# Reading an antibody interface on a Halogranum DUF7344 protein

The surface our binder covers is mostly helical, with acidic side chains and an arginine lying beside a stretch of hydrophobic residues and histidines. It belongs to a DUF7344 domain-containing protein from Halogranum, and the binder is an antibody Fv. Every structure and effect described here is computed, so treat each as plausible but untested by experiment.

Target sequence: MSVEDRGSTFTIATTDDDLDADIPAETASDVFANARRRAVLTCLRDRDSTMEIDELAEAVAAEEFGTSREEVPEDRFERVLVSLHHTHLPKLADASIVSITQTNGVHVTGNAAAFEVLA

Starting design: VH: QVQLQESGPGLVKPSETLSVTCTVSGGSVEEELVKWGWIRQPPGKGLEWIGSILLSVHAYYNPSLKSRVTISVDTSKNQFSLKLSSVTAADTAVYYCARIALVDEPGDRGSYSRYIDHWGQGTLVTVSS VL: DIQMTQSPSTLSASVGDSVTITCRASQSIKYKLAWYQQKPGKAPKLLIYKASTLQSGVPSRFSGSGSGTEFTLTISSLQPDDFATYYCQQGSIRSLTFGQGTKLEIK

Backbone model:
Amino acid sequence: MSVEDRGSTFTIATTDDDLDADIPAETASDVFANARRRAVLTCLRDRDSTMEIDELAEAVAAEEFGTSREEVPEDRFERVLVSLHHTHLPKLADASIVSITQTNGVHVTGNAAAFEVLA
Amino acid sequence: QVQLQESGPGLVKPSETLSVTCTVSGGSVEEELVKWGWIRQPPGKGLEWIGSILLSVHAYYNPSLKSRVTISVDTSKNQFSLKLSSVTAADTAVYYCARIALVDEPGDRGSYSRYIDHWGQGTLVTVSS
Amino acid sequence: DIQMTQSPSTLSASVGDSVTITCRASQSIKYKLAWYQQKPGKAPKLLIYKASTLQSGVPSRFSGSGSGTEFTLTISSLQPDDFATYYCQQGSIRSLTFGQGTKLEIK
Repeated sequence: MSVEDRGSTFTIATTDDDLDADIPAETASDVFANARRRAVLTCLRDRDSTMEIDELAEAVAAEEFGTSREEVPEDRFERVLVSLHHTHLPKLADASIVSITQTNGVHVTGNAAAFEVLA
Repeated sequence: QVQLQESGPGLVKPSETLSVTCTVSGGSVEEELVKWGWIRQPPGKGLEWIGSILLSVHAYYNPSLKSRVTISVDTSKNQFSLKLSSVTAADTAVYYCARIALVDEPGDRGSYSRYIDHWGQGTLVTVSS
Repeated sequence: DIQMTQSPSTLSASVGDSVTITCRASQSIKYKLAWYQQKPGKAPKLLIYKASTLQSGVPSRFSGSGSGTEFTLTISSLQPDDFATYYCQQGSIRSLTFGQGTKLEIK
């Protein structure tokens, strides 16, 4: 894997051999205790690891309610978007589990090591 | 006290782009449970919602206008803006910016109620040759 | 979208009268309705939200009622300051939809 730098979106990725060493087990256990934070990583894994924040919120809402994205109620989507913006993405970013870039919109990129911690 | 103030050119030529900016003071354009919106009122007529933006990231547009409308946020200036392309005389109106509260009602299982608790003073934009 | 039909379009009344303005939604919006007052040359002002909750600073002679598809704004003991245009607005979905307005005129 390579490190991508500069431009509108950055993805920090390491080889699979390095990924477990980059996320301490205690940190992963605390962050992933919350079901919504786990759903974020599930959705990012399924979409090649980078999504716009509102697309991510729609996918997470669909995952949580077991529906297609087209069938997610608007109020449910808005609640998820607010919580991702205010609470969950900051926590995931502080733990280096995701990265957030704000060039040409708000993009969220998952750390490959975090995908392997998911059940 | 939240206050909203519209600014922009009062005269726009047909086929060009109408642009209005709202400056927010006493609050943040990134405030949770708030959408920032645009409402217009043609002279002597009623109120029409143009669009809204949530958390500077997700915009909603009136379907009748959606092909011509863009709402954007400048968080560094605490402003949000409206652009309406390809204008005609029918787009002559007073343009209001608005703070749209999202009220969470627990007995309604996460269904929001949406109402405008603050309005700008309005700015007339005339589309004329 | 949800259409809002407001009646009457124009209402004439005298100081001291009580008046009622009706708003009808094309589908149930439960109690997610707001009322606004607009005076000439001014921005609208919020009067009532959630169908019946009075905004702070609004006189108690204003009251709202209804749920589902039918709503009323009642103004008792009209004052000169109450002659204005009134709008209802549904807040049940992402689109904000207004009634066409009711102009309350002095007789």

Residues marked HC or LC belong to the binder's heavy or light chain, and all others belong to the target. Numbering is sequential along each chain, not by an antibody scheme. Each variant is built on and compared with the template, the best design so far.

## 1. What does isoleucine in place of HC Asp104 do?

Prediction: The swap is expected to reduce affinity sharply. In the template, this CDR-H3 aspartate forms a salt bridge with Arg79. Isoleucine has no charge to offer, and the variant finds no reliable binding position, which suggests that the pairing helps anchor the loop.

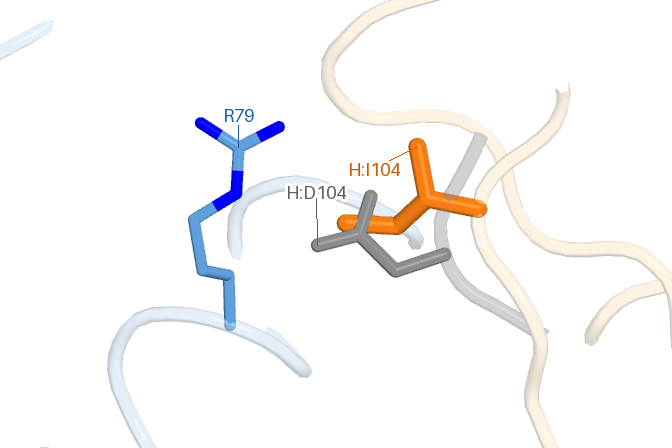
Isoleucine (orange) in place of HC Asp104 (gray), with the target's Arg79 (blue). Throughout, dashed lines are the polar contacts of just the one model drawn; the text follows the consensus of the predictions, so the two can differ.

## 2. How about methionine in place of HC Val57, with aspartate in place of HC Tyr60?

Prediction: This variant ranks worse. In CDR-H2, HC Val57 nestles against Ile53, Leu81 and Val106, whereas methionine lies against His85 instead. HC Tyr60 rests on Glu74 and hydrogen-bonds to Glu78, but aspartate brings a like charge close to Glu78. Amid other shifts, the salt bridge from LC Arg94 to Glu74 also disappears. Either swap could be responsible.

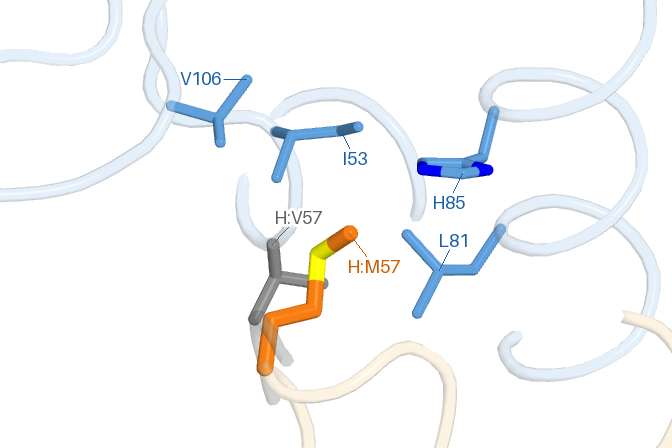
Methionine in place of HC Val57, with Ile53, Leu81, His85 and Val106.

## 3. What follows from asparagine in place of HC Gly110 and leucine in place of LC Ile93?

Prediction: The ranking hardly moves. HC Gly110 only grazes Asp75 and Arg79, and asparagine merely adds a brush with Arg76. Leucine gives up the faint contact of LC Ile93 with Glu74. A salt bridge appears between LC Lys32 and Asp75 without a net benefit, so we keep the template.

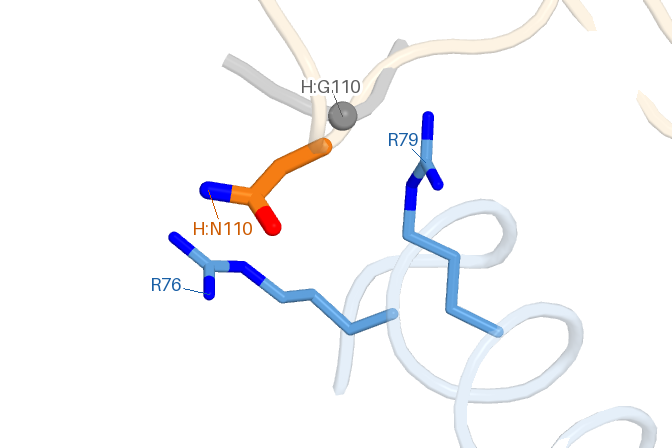
Asparagine in place of HC Gly110, with Arg76 and Arg79.

## 4. Suppose we put arginine in place of HC Leu55 and leucine in place of LC Arg94?

Prediction: A large loss of affinity is expected. HC Leu55 sits against Leu81, Val82 and His85, while LC Arg94 holds Glu74 through packing, a salt bridge and a backbone hydrogen bond. The variant has no dependable pose. Putting charge on a greasy patch and removing it beside an acid could both hurt, and we cannot separate them.

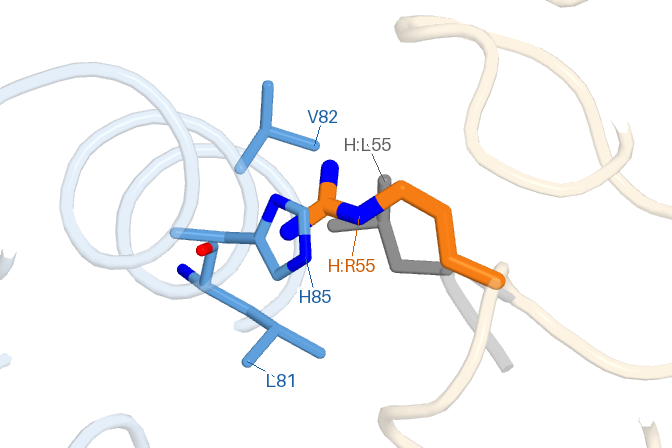
Arginine in place of HC Leu55, laid onto the template's pose, with Leu81, Val82 and His85.

## 5. What comes of lysine in place of HC His58 and glutamate in place of HC Val103?

Prediction: Affinity is expected to stay about level. HC His58 hydrogen-bonds to Asp54 and leans on both Asp54 and Phe77. Lysine keeps only the Phe77 contact, and HC Val57 slips off Leu81 and Val106. Neither residue at HC 103 touches the target steadily. The contacts do not explain why these losses cost so little. The template stays.

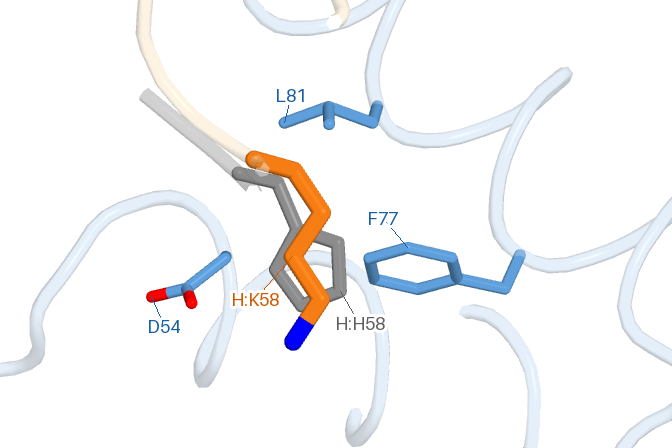
Lysine in place of HC His58, with Asp54, Phe77 and Leu81.

## 6. Where does arginine in place of HC Asp104, with alanine in place of LC Ile93, take us?

Prediction: The pair ranks far worse. No convincing pose emerges. LC Ile93 only skims Glu74, whereas the swap at HC 104 trades the salt bridge to Arg79 for a likely repulsion. Variant 1 makes the lost aspartate the stronger suspect, though the alanine may contribute.

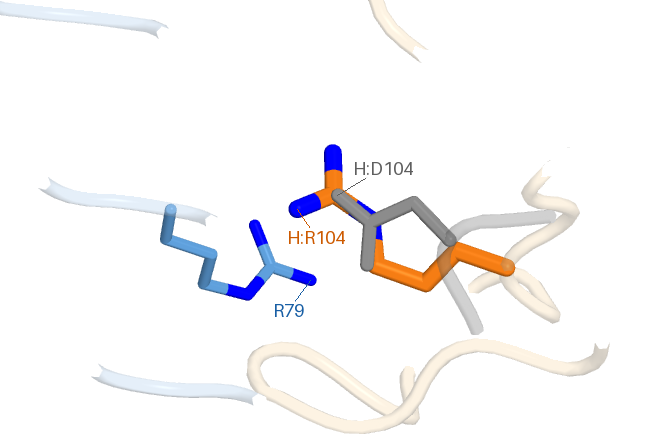
Arginine in place of HC Asp104, laid onto the template's pose, with Arg79.

## 7. Does isoleucine in place of HC Glu30 make a difference?

Prediction: Little change in affinity is expected. This CDR-H1 glutamate lightly touches His85, and isoleucine touches His86 just as lightly. At the rim of this interface, charged and hydrophobic side chains seem to serve about equally, and the swap is not kept.

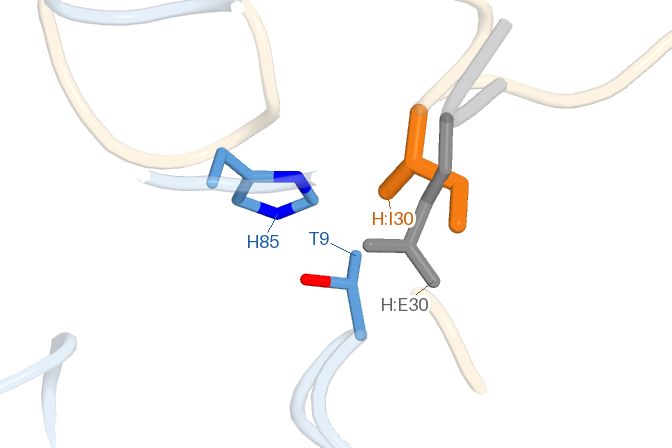
Isoleucine in place of HC Glu30, with Thr9 and His85.

## 8. And leucine in place of HC Arg109?

Prediction: The variant ranks about even with the template. The CDR-H3 arginine has no lasting contact with the target, and leucine only brushes Arg79. A charge without a partner apparently adds little, even near an acidic surface. We leave the template as it is.

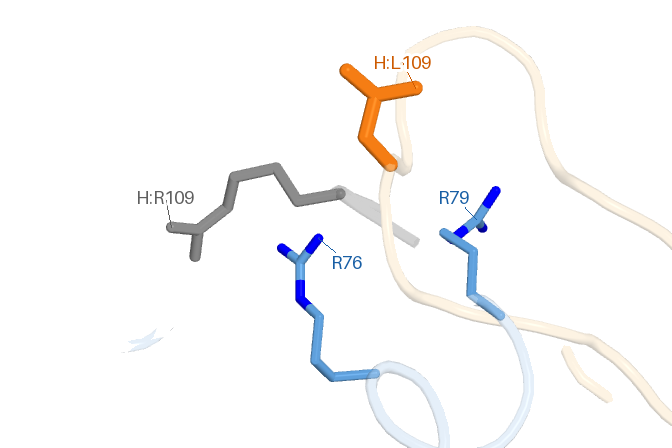
Leucine in place of HC Arg109, with Arg76 and Arg79.

## 9. What happens with arginine in place of both HC Leu102 and HC Ser111?

Prediction: These swaps are expected to reduce affinity. HC Leu102 has only slight contact with Glu78, and its replacement forms salt bridges with Asp75 and Glu78. But the hydrogen bond from HC Ser111 to Asp75 is gone, the arginine there just skirts Glu71, Val72 and Glu74, and the binder sits differently. New salt bridges do not guarantee a better interface overall.

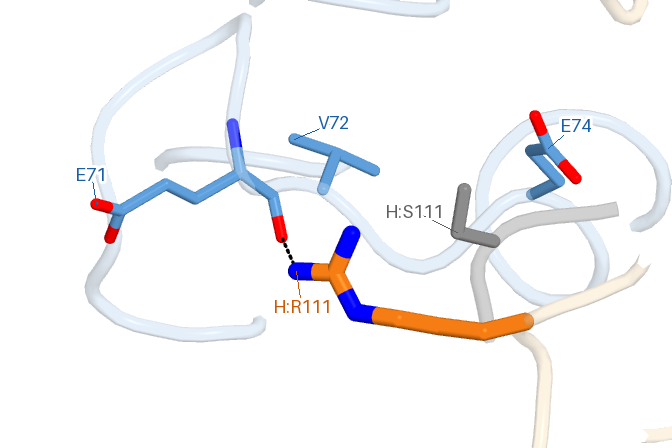
Arginine in place of HC Ser111, with the template laid onto the new pose, beside Glu71, Val72 and Glu74.

## 10. How does methionine in place of HC His58 fare?

Prediction: It ranks far worse. The model cannot place the variant with confidence. Methionine might cover Phe77, but it cannot replace histidine's hydrogen bond to Asp54. Lysine also lacked that bond in variant 5, yet was tolerated alongside another swap. Perhaps what matters is a polar or positive group near the acid.

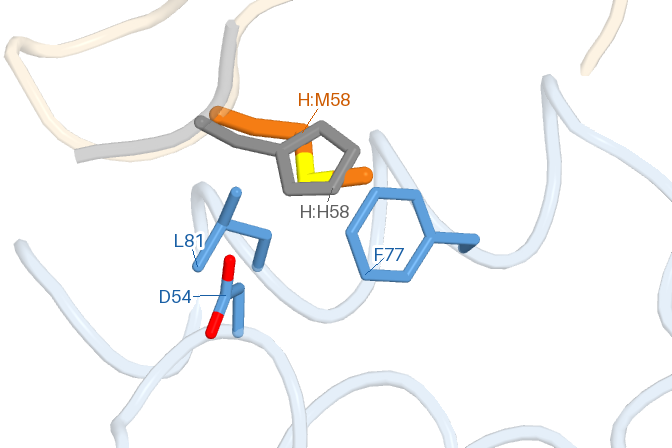
Methionine in place of HC His58, laid onto the template's pose, with Asp54, Phe77 and Leu81.

## 11. What about alanine in place of HC Glu32 and phenylalanine in place of HC Tyr112?

Prediction: Together they are expected to enhance affinity. HC Glu32 lies against Val82 and His86, and alanine retains only His86. Phenylalanine keeps tyrosine's packing on Asp75 and Arg79 and its backbone hydrogen bond to Asp75, but leaves Glu78. Shedding polar groups that lack bonding partners on the target may lower the cost of burial, although neither swap is tested alone. This variant becomes the template.

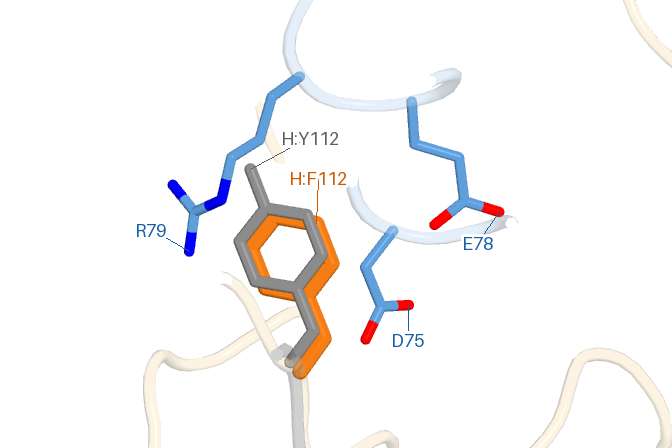
Phenylalanine in place of HC Tyr112, with Asp75, Glu78 and Arg79.

## 12. What is the effect of isoleucine in place of HC Leu102 and tyrosine in place of HC Ser111?

Prediction: Expected affinity drops steeply. HC Leu102 makes only glancing contact with Glu78, while HC Ser111 hydrogen-bonds to Asp75, and the variant settles into no clear pose. A large ring may not fit where serine does, though isoleucine's branching could also disturb CDR-H3.

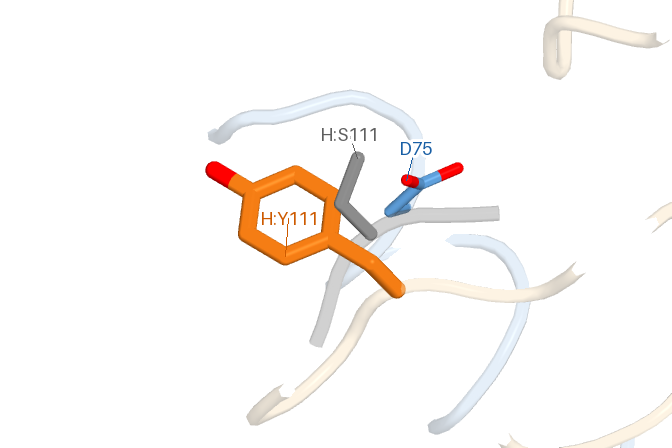
Tyrosine in place of HC Ser111, with Asp75.

## 13. What does lysine in place of HC Ser111 do on its own?

Prediction: This swap ranks far below the template. Lysine could in principle pair with Asp75, serine's partner, yet no trustworthy pose results. Arginine, tyrosine and lysine here all appear in poorer variants, so the position probably needs a small side chain more than a complementary charge.

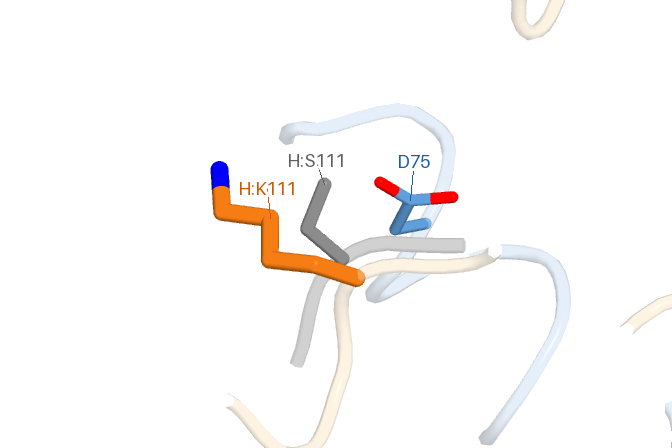
Lysine in place of HC Ser111, with Asp75.

## 14. What do we get from tyrosine in place of HC Leu33?

Prediction: The variant ranks better. In CDR-H1, leucine scarcely reaches Val82, whereas tyrosine packs against both Val82 and Arg79. The broad ring probably fills spare room, offering a flat face to the valine and to arginine's long side chain. This swap stands alone and earns the credit, and it joins the template.

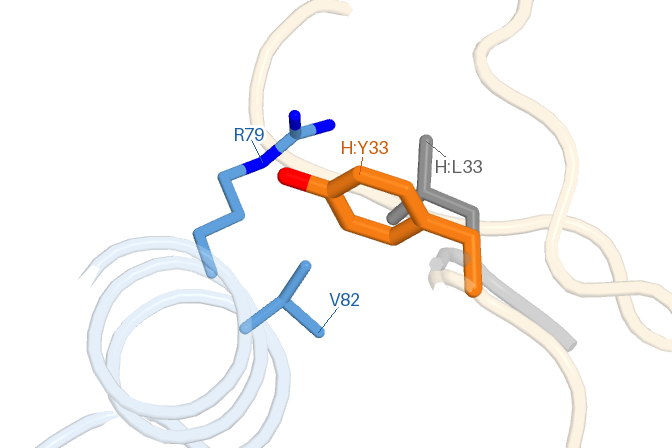
Tyrosine in place of HC Leu33, with Arg79 and Val82.

## 15. How does the interface respond to alanine in place of HC Val57?

Prediction: We expect affinity to fall substantially. Valine fits among Ile53, Leu81 and Val106, and with alanine the binder's placement becomes uncertain. A methyl group is probably too small for this hollow. Since the longer methionine leaves it in variant 2, a compact, branched shape seems the best fit.

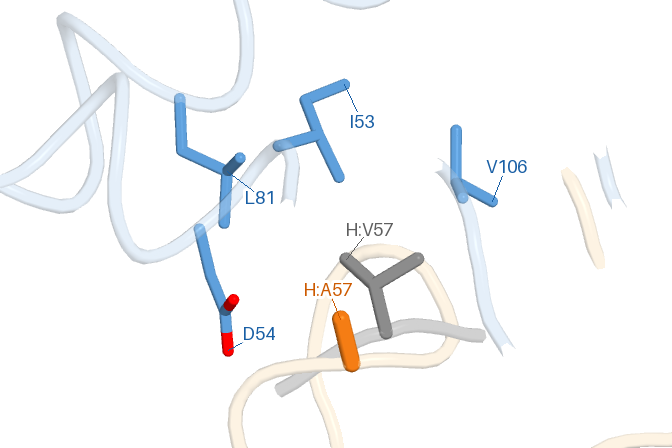
Alanine in place of HC Val57, laid onto the template's pose, with Ile53, Asp54, Leu81 and Val106.

## 16. What results from methionine in place of HC Leu55 and serine in place of HC Arg114?

Prediction: The combination ranks much worse. The binder shifts, and methionine lies on His85 and His86, abandoning leucine's contacts with Leu81 and Val82. In CDR-H3, HC Arg114 forms salt bridges with Asp75 and Glu78, while serine makes no stable contact. Both losses could matter, and their shares are unknown.

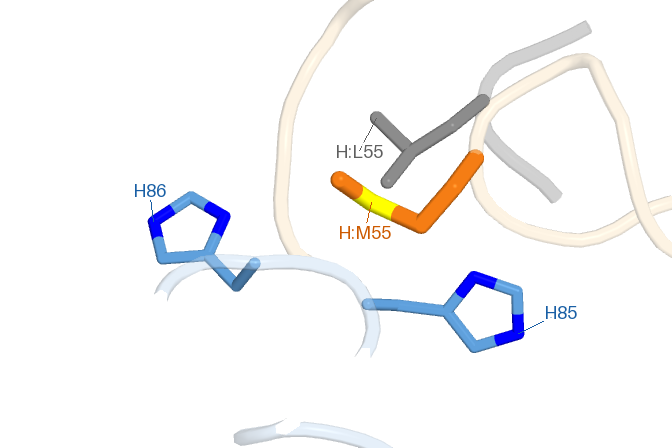
Methionine in place of HC Leu55, with the template laid onto the new pose, beside His85 and His86.

## What does this target want from a binder?

The best design is variant 14, with alanine in place of HC Glu32, tyrosine in place of HC Leu33 and phenylalanine in place of HC Tyr112. It ranks far better than the start, and its predicted interface is moderately confident.

Final design: VH: QVQLQESGPGLVKPSETLSVTCTVSGGSVEEAYVKWGWIRQPPGKGLEWIGSILLSVHAYYNPSLKSRVTISVDTSKNQFSLKLSSVTAADTAVYYCARIALVDEPGDRGSFSRYIDHWGQGTLVTVSS VL: DIQMTQSPSTLSASVGDSVTITCRASQSIKYKLAWYQQKPGKAPKLLIYKASTLQSGVPSRFSGSGSGTEFTLTISSLQPDDFATYYCQQGSIRSLTFGQGTKLEIK

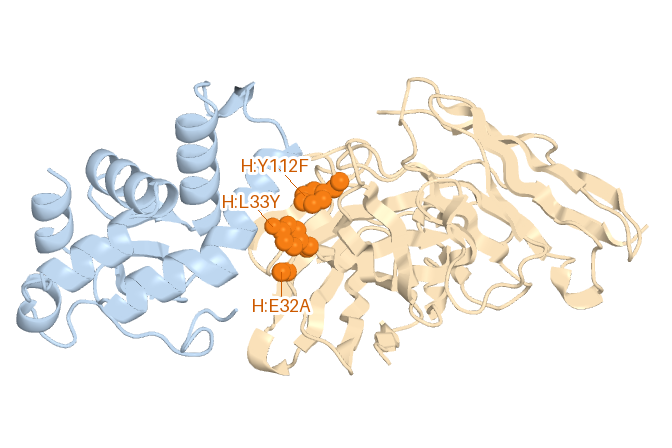
The final complex, with the target pale blue, the binder pale orange and the side chains changed from the start as orange spheres.

On the charged side, the predictions favor an acid at HC 104 facing Arg79. They also favor keeping HC Lys35, HC Tyr60, HC Arg114 and LC Arg94 against Glu74, Asp75 and Glu78, though none is tested alone. Near Asp54 and Phe77, HC 58 appears to need a polar or basic side chain.

On the hydrophobic side, they favor valine at HC 57 and the existing leucines at HC 54 and 55 around Leu81. An aromatic ring suits HC 33, against Arg79 and Val82, and alanine at HC 32 with phenylalanine at HC 112 is favored as a pair. HC 30 and HC 109 look tolerant, although HC Glu30 hydrogen-bonds to His85 and His86 in the final model.

The predictions argue against losing the acid at HC 104, shrinking HC Val57, making HC 58 nonpolar or enlarging HC Ser111. Positive charge added simply because the surface is acidic brings no predicted gain in these variants.